Scientist: The target is a chemoreceptor zinc-binding domain-containing protein from the Bacteroidota/Chlorobiota group: MVTKEAIDAALSAHAQWKKRLQDAATNGQSDFEVEIVKKDNECQFGKWLSSLSQEEKNSEDYQKIKTVHAEFHTIAGEILKLAISGQKTDAMKMLEFGGQYGVSTGKLVLALNSWKSKL

The starting design is a 68-residue minibinder: SKNYKPIIDNLNSEEQQVYDILWYMAGIAREKRDRLPKGEKRLIAKYERQMRRAKRMAERFLDWVEAQ

Computed backbone of the complex, before any changes:
């Protein structure tokens, strides 16, 4: 069931990734695995999305969220890969103001708040 | 030039959402600029102004957060 509480939890959980990725880029290493981070179905929110009914999954809001959430994990995985493969400057460029990380989080924030406004 | 990193690193969830939207505005303008042929100087300048505006709005917001 789609609730405002579930959406707020998603916003909070995904906000944590900026620091994780910045730390990975700074340190050149991370406890997170690229192949897991890049998947949209390994995080708690991804599992929750998968658990929704087919009727809920048919909504335009669900389909928009599925798309922008997958894009976020793709970008996060790419940044992590750059960070741990010695490409610190490239990782940091994606994390700078106006970079691709924030484009992906902004899309997710807008889509989640649009969905929440209909509940 | 002020260092905003400590403020940015300590934003709460709602403040982070505001910051992320401003980041998105700058990022979209940057992507649009980057797709233009180099000869499109007027449109390039327009998107660069949009990027600077989003950055100024973000700094004003962060100053407000710090003052709370």
């Amino acid at each position: 069931m789609v609730t405002k509480e579930a959406i707020d939890a998603a916003l909070s959980a995904h906000a944590q990734w900026k620091k994780r990725l910045q730390d990975a880029a700074t340190n050149g290493q991370s406890d997170f695995e690229v192949e897991i981070v890049k998947k949209d179905n390994e995080c708690q929110f991804g599992k929750w999305l998968s658990s929704l009914s087919q009727e809920e999954k048919n909504s335009e809001d669900y389909q928009k969220i599925k798309t922008v959430h997958a894009e976020f994990h793709t970008i996060a995985g790419e940044i992590l890969k750059l960070a741990i493969s010695g490409q610190k400057t490239d990782a940091m460029k994606m994390l700078e103001f106006g970079g691709q990380y924030g484009v992906s989080t902004g899309k997710l924030v807008l889509a989640l708040n649009s969905w929440k406004s209909k509940l | 030039s002020k260092n905003y990193k400590p403020i940015i690193d300590n934003l709460n969830s709602e403040e982070q959402q505001v910051y992320d939207i401003l980041w998105y505005m700058a990022g979209i303008a940057r992507e649009k600029r980057d797709r233009l042929p180099k000869g499109e100087k007027r449109l390039i300048a327009k998107y660069e102004r949009q990027m600077r505006r989003a950055k100024r709005m973000a700094e004003r917001f962060l100053d407000w957060v710090e003052a709370q």

How does it sit?

Colleague: The structures and outcomes here are all computed, and none is measured. The binder lays its second helix across the target's helices and a neighbouring loop. Its Gln17, Ile21 and Tyr24 cover a patch including the target's Val109 and Leu110, while its Trp23 and Arg30 reach the loop. There the target's Phe97 is surrounded by the binder's Tyr19, Trp23 and Ala26, with Lys55 and Ala58 from the third helix.

Scientist: Is binding lost with Y24F?

Colleague: Yes, predicted binding declines. Phenylalanine lies against the target's Val103, Gly106, Lys107 and Leu110 just as tyrosine does. Only the hydroxyl is missing, so it seems to matter, though the contacts don't show why.

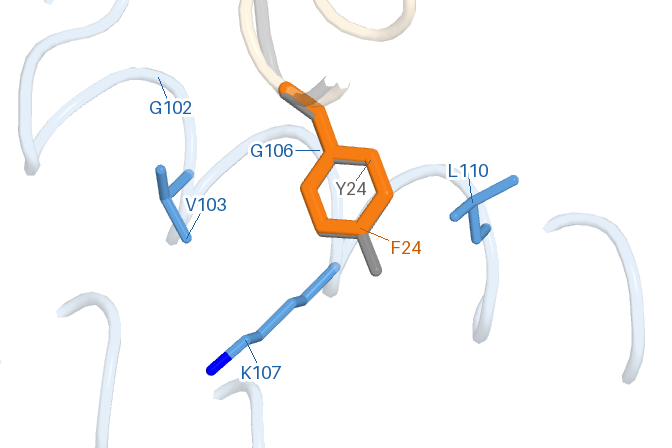
Y24F beside the target's Val103, Gly106, Lys107 and Leu110, with the old side chain gray, the new one orange and target residues blue. The close-ups each come from a single predicted structure, whose polar contacts are dashed; a bond that most other predictions lack is treated as absent in the text.

Scientist: Which direction does binding move with E15Q?

Colleague: Upward, in the prediction, and this becomes the working design. Neither side chain at this second-helix position keeps contact with the target. Removing a negative charge may help indirectly, but no contact accounts for the gain.

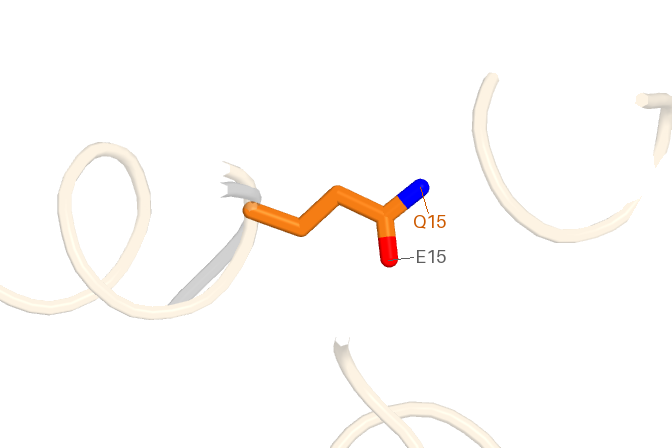
E15Q, with no target residue close enough to be drawn.

Scientist: Would D9R tighten or loosen the grip on the target?

Colleague: It is predicted to loosen it greatly. Asp9, in the first helix, only grazes the target's Gln22, and arginine finds no lasting partner. The charge reversal could be responsible, since so faint a contact hardly explains the drop.

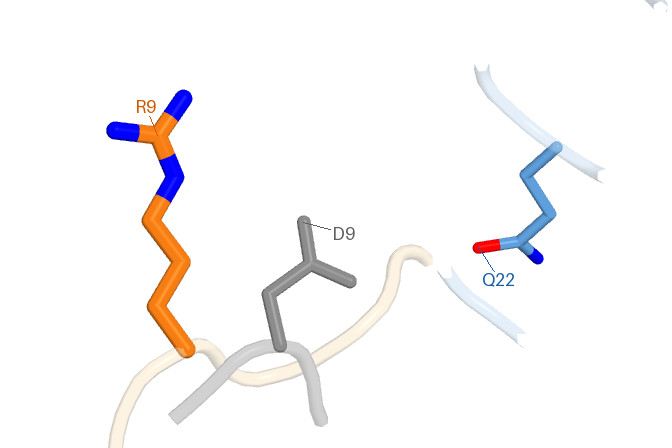
D9R near the target's Gln22.

Scientist: Consider D9E with K55E. Does the pair raise, lower or preserve binding?

Colleague: It lowers predicted binding. Glu9 keeps the negative charge but loses the light touch on the target's Gln22. Glu55 still rests on the target's Phe97, with the opposite charge to lysine. Either substitution could be at fault.

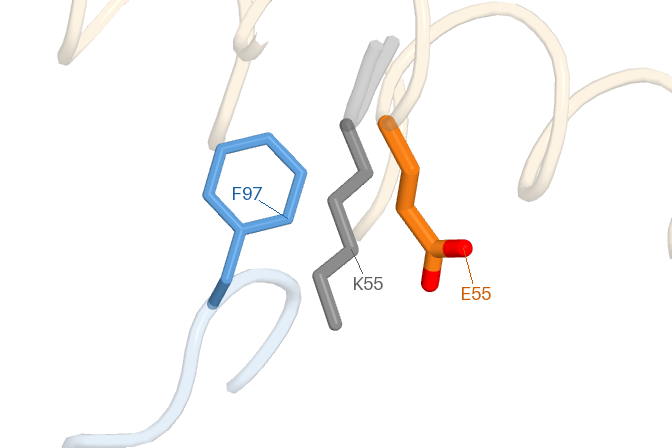
K55E beside the target's Phe97.

Scientist: Tell me whether Y19V with R30H binds better or worse than the working design.

Colleague: Far worse, as modelled. In the working design, Tyr19 leans on the target's Phe97 and Arg30 forms a salt bridge with its Glu96. Valine is much smaller than tyrosine, and histidine is shorter than arginine and mostly neutral. With both changes the binder has no reliable placement, so I can't divide the blame.

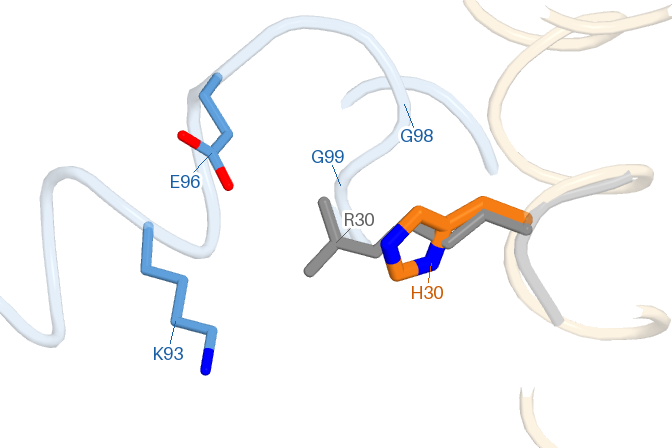
R30H with the target's Lys93, Glu96, Gly98 and Gly99.

Scientist: Does G27L improve or worsen binding?

Colleague: It sharply worsens predicted binding. Gly27, in the second helix, just brushes the target's Gly98 and Val103, and with leucine the complex no longer settles into a convincing arrangement. Probably the helix passes too close here to leave room for that side chain.

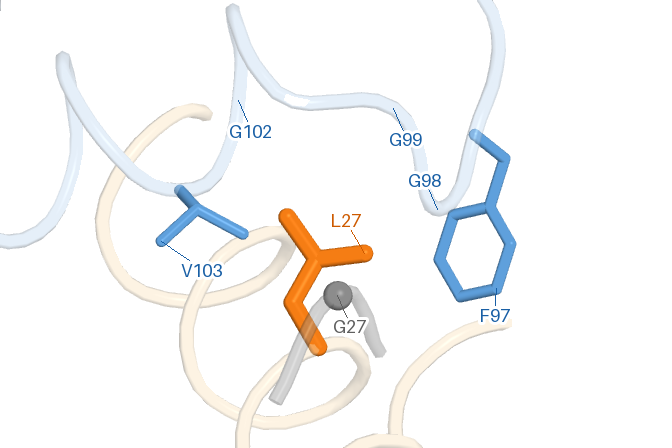
G27L near the target's Gly98, Gly99 and Val103.

Scientist: Does L22I cost any binding?

Colleague: No, predicted binding is about preserved, and the working design keeps leucine. Isoleucine meets the target's Phe97 more fully, but the binder's Tyr19 slips off that ring and its Trp23 loses a hydrogen bond to the target's Glu96 backbone. These and other shifts may cancel out.

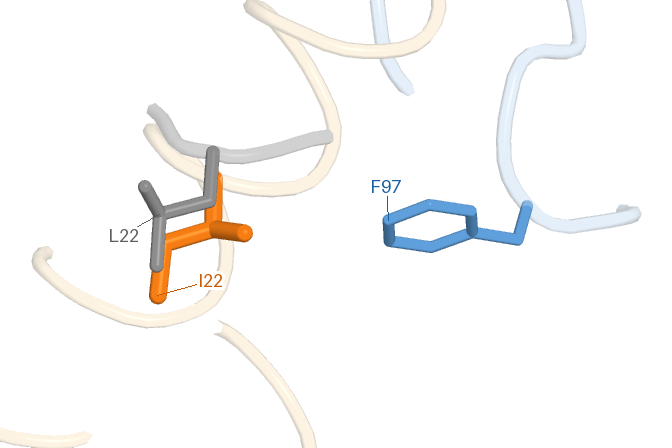
L22I beside the target's Phe97.

Scientist: Which way does binding go with W23N?

Colleague: Upward, by prediction, so Asn23 joins Gln15 in the working design. Tryptophan spreads across the target's Lys18 and much of the stretch from Leu95 to Gly102, hydrogen bonding to the backbone of Glu96 and Gly99. Asparagine touches just Phe97 and Gly102 and bonds to the Gly98 backbone. The binder's Arg30 trades its salt bridge for a bond to that same backbone, while its Asp20 reaches the target's Val109 and its Glu31 the target's Val103. I infer that a small polar residue lets the helix seat better.

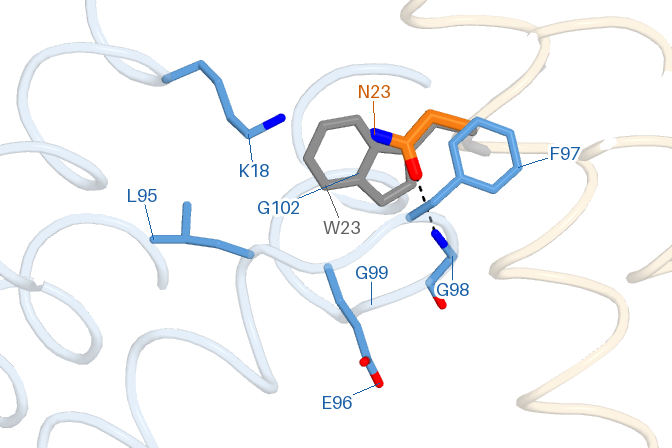
W23N with the target's Lys18, Phe97, Gly98 and Gly102.

Scientist: Would D20W with K55V tighten or loosen the grip?

Colleague: The expected grip loosens. Asp20 rests on the target's Val109, whereas tryptophan reaches its Lys18, Tyr101, Gly102 and Thr105. Val55 stays on the target's Phe97, and the binder's Glu31 leaves the target's Val103. The added bulk may shift the helix, but valine, which favors helices less than lysine does, could also be responsible.

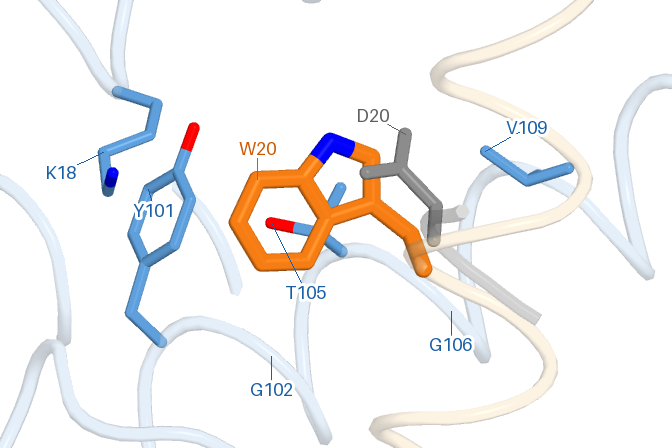
D20W among the target's Lys18, Tyr101, Gly102, Thr105 and Val109.

Scientist: Consider K5G with A58I. Is binding raised, lowered or preserved?

Colleague: Lowered a great deal, in the model. Glycine removes a like-charge approach between the binder's Lys5 and the target's Lys19, but may weaken the first helix. Isoleucine touches the target's Phe97 as alanine does, while the binder's Tyr19 loses that ring and its Asn23 loses the target's Gly102. Crowding is plausible, though neither substitution is isolated.

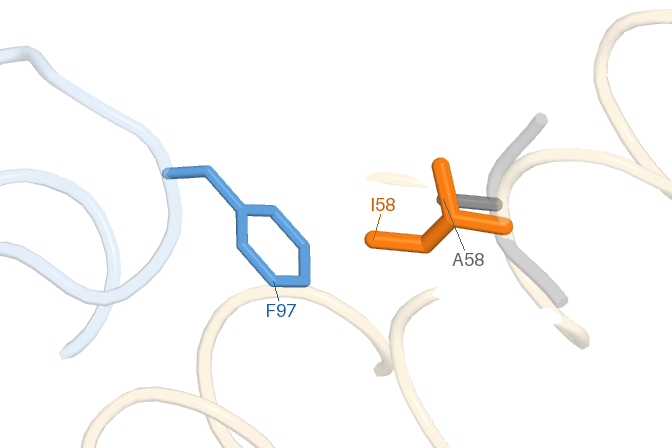
A58I beside the target's Phe97.

Scientist: Does A26Y leave the binder better or worse off than the working design?

Colleague: Much worse, for predicted binding. Alanine sits against the target's Phe97, and tyrosine extends to Gly98 too. Meanwhile the binder's Tyr24 and Glu31 both come off the target's Val103, and its Asp20 moves from the target's Val109 to Thr105. The large ring seems to push the helix out of position.

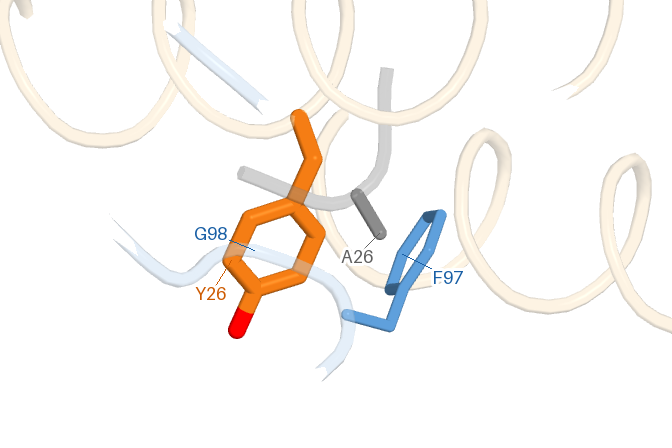
A26Y with the target's Phe97 and Gly98.

Scientist: Can you tell me whether E31Y improves or worsens binding?

Colleague: It worsens it, according to the prediction. Glu31 lies against the target's Val103, presumably through its methylene groups, whereas tyrosine makes no stable contact. A more hydrophobic side chain appears to offer little if it can't settle on the surface.

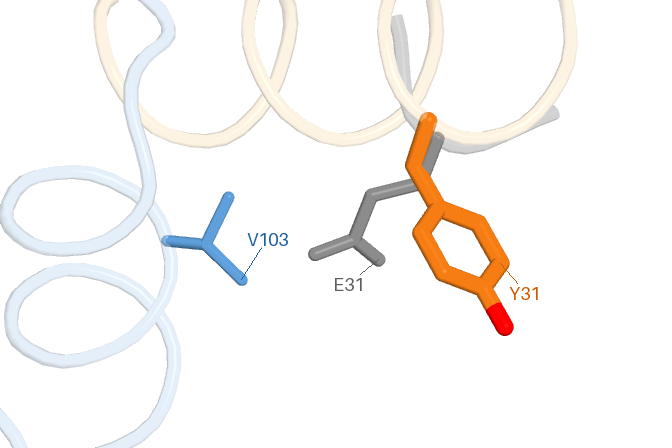
E31Y near the target's Val103.

Scientist: Is binding lost with N23Y?

Colleague: Yes, predicted binding falls steeply. Tyrosine recovers much of tryptophan's footprint, including the target's Lys18, Glu96 and Tyr101, and bonds to the Leu95 backbone. But the binder's hydrogen bonds to the target's Gly98, from positions 23 and 30, disappear. Both aromatics fare worse than asparagine, which suggests that a compact fit matters more here than coverage.

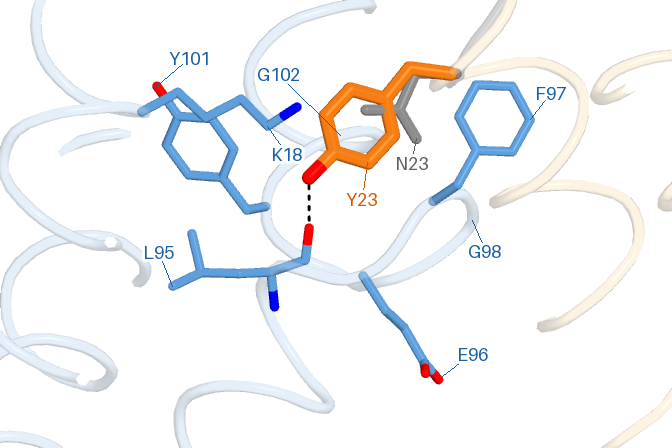
N23Y with the target's Lys18, Leu95, Glu96, Phe97 and Tyr101.

Scientist: Which direction does binding move with K55P?

Colleague: Downward, as computed. Proline still touches the target's Phe97, as lysine does, so the contacts don't explain it. Proline lacks a backbone hydrogen-bond donor and may distort the third helix.

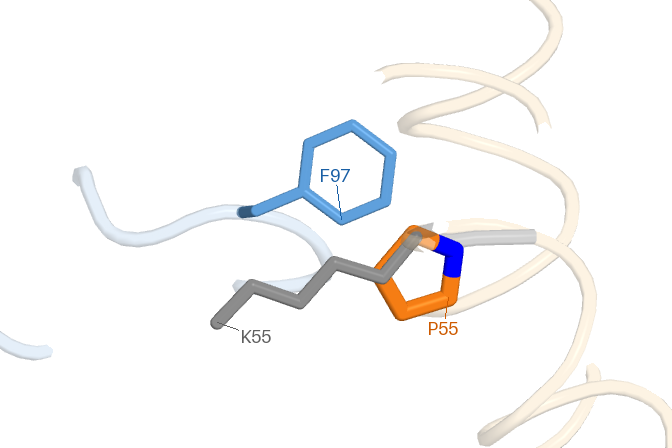
K55P beside the target's Phe97.

Scientist: Would L22A tighten or loosen the grip?

Colleague: Likely neither; the prediction is about level, and leucine stays. Both side chains only skim the target's Phe97. The binder's Arg30 switches from the target's Gly98 back to Glu96, with no evident net effect. Since isoleucine is neutral too, position 22 seems to contribute little.

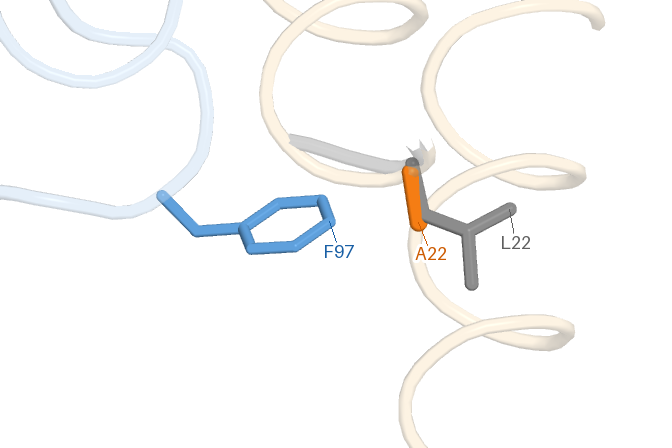
L22A near the target's Phe97.

Scientist: Consider Q16M with N23D. Do they raise, lower or preserve binding?

Colleague: They raise predicted binding, and both enter the working design. Methionine lies on the target's Ala15, as glutamine does, offering a less polar surface to its methyl group. Aspartate keeps asparagine's size and contacts, including the Gly98 hydrogen bond, and adds a salt bridge to the target's Lys18. The binder's Tyr19 also reaches that lysine, and its Lys5 pairs with the target's own Asp23, although the binder's Asp20 and Arg30 give up the target's Val109 and Gly98, respectively. The charge pairing is an attractive explanation, but the credit belongs to the two substitutions together.

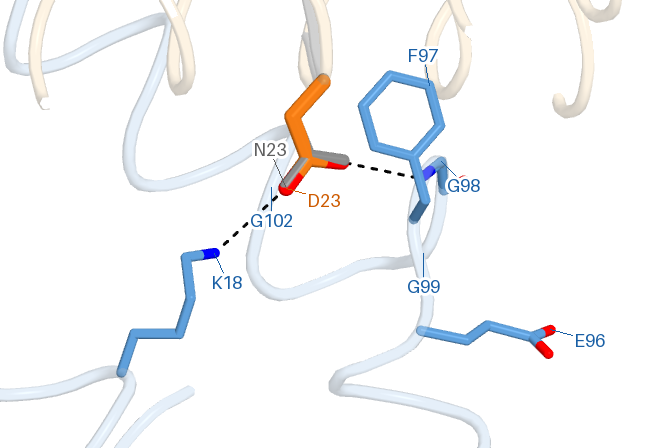
N23D with the target's Lys18, Phe97, Gly98 and Gly102.

Scientist: Does Y19M bind better or worse than the working design?

Colleague: Worse, by prediction. Tyrosine contacts the target's Lys18 and Phe97, while methionine loses the lysine and scarcely reaches the ring. The binder's Leu22 and Ala54 move onto Phe97, apparently without compensating. A broad, rigid ring probably fills this space better than a flexible chain.

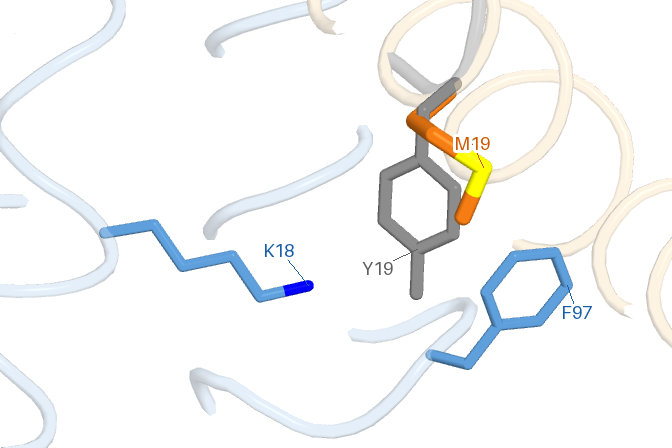
Y19M with the target's Lys18 and Phe97.

Scientist: Which design is best overall?

Colleague: The one carrying E15Q, Q16M and W23D. It is predicted to bind far better than the start, with a confidently modelled interface. Its sequence is: SKNYKPIIDNLNSEQMQVYDILDYMAGIAREKRDRLPKGEKRLIAKYERQMRRAKRMAERFLDWVEAQ

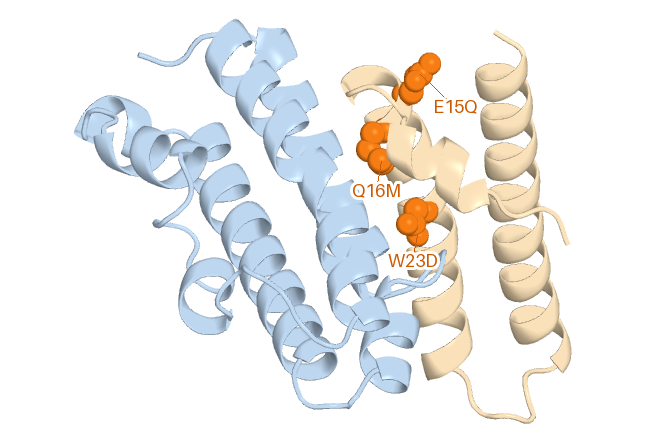
The final complex, with the target pale blue, the binder pale orange and side chains that differ from the start as orange spheres.

Scientist: So what does this target want from a binder?

Colleague: The predictions favor a helix lying close along the target's loop and the helix after it. On the binder, Gln17 hydrogen bonds to the target's Asn113, and hydrophobic Ile21 covers its Val109 and Leu110, though neither binder position is varied. Tyr24 does better with its hydroxyl. Around the target's Phe97, they favor aromatic Tyr19, small Ala26 and the original Lys55 and Ala58. Position 23 suits a short polar residue that bonds to the target's Gly98 backbone, with aspartate, alongside Met16, doing best. They also favor neutral Gln15 and retaining Gly27, Glu31 and Arg30, which pairs with the target's Glu96. Position 22 is tolerant.

They disfavor aromatics at binder positions 23, 26 and 31, bulk at 27, arginine at 9 and proline at 55. Touching more of this target does not by itself improve predicted binding.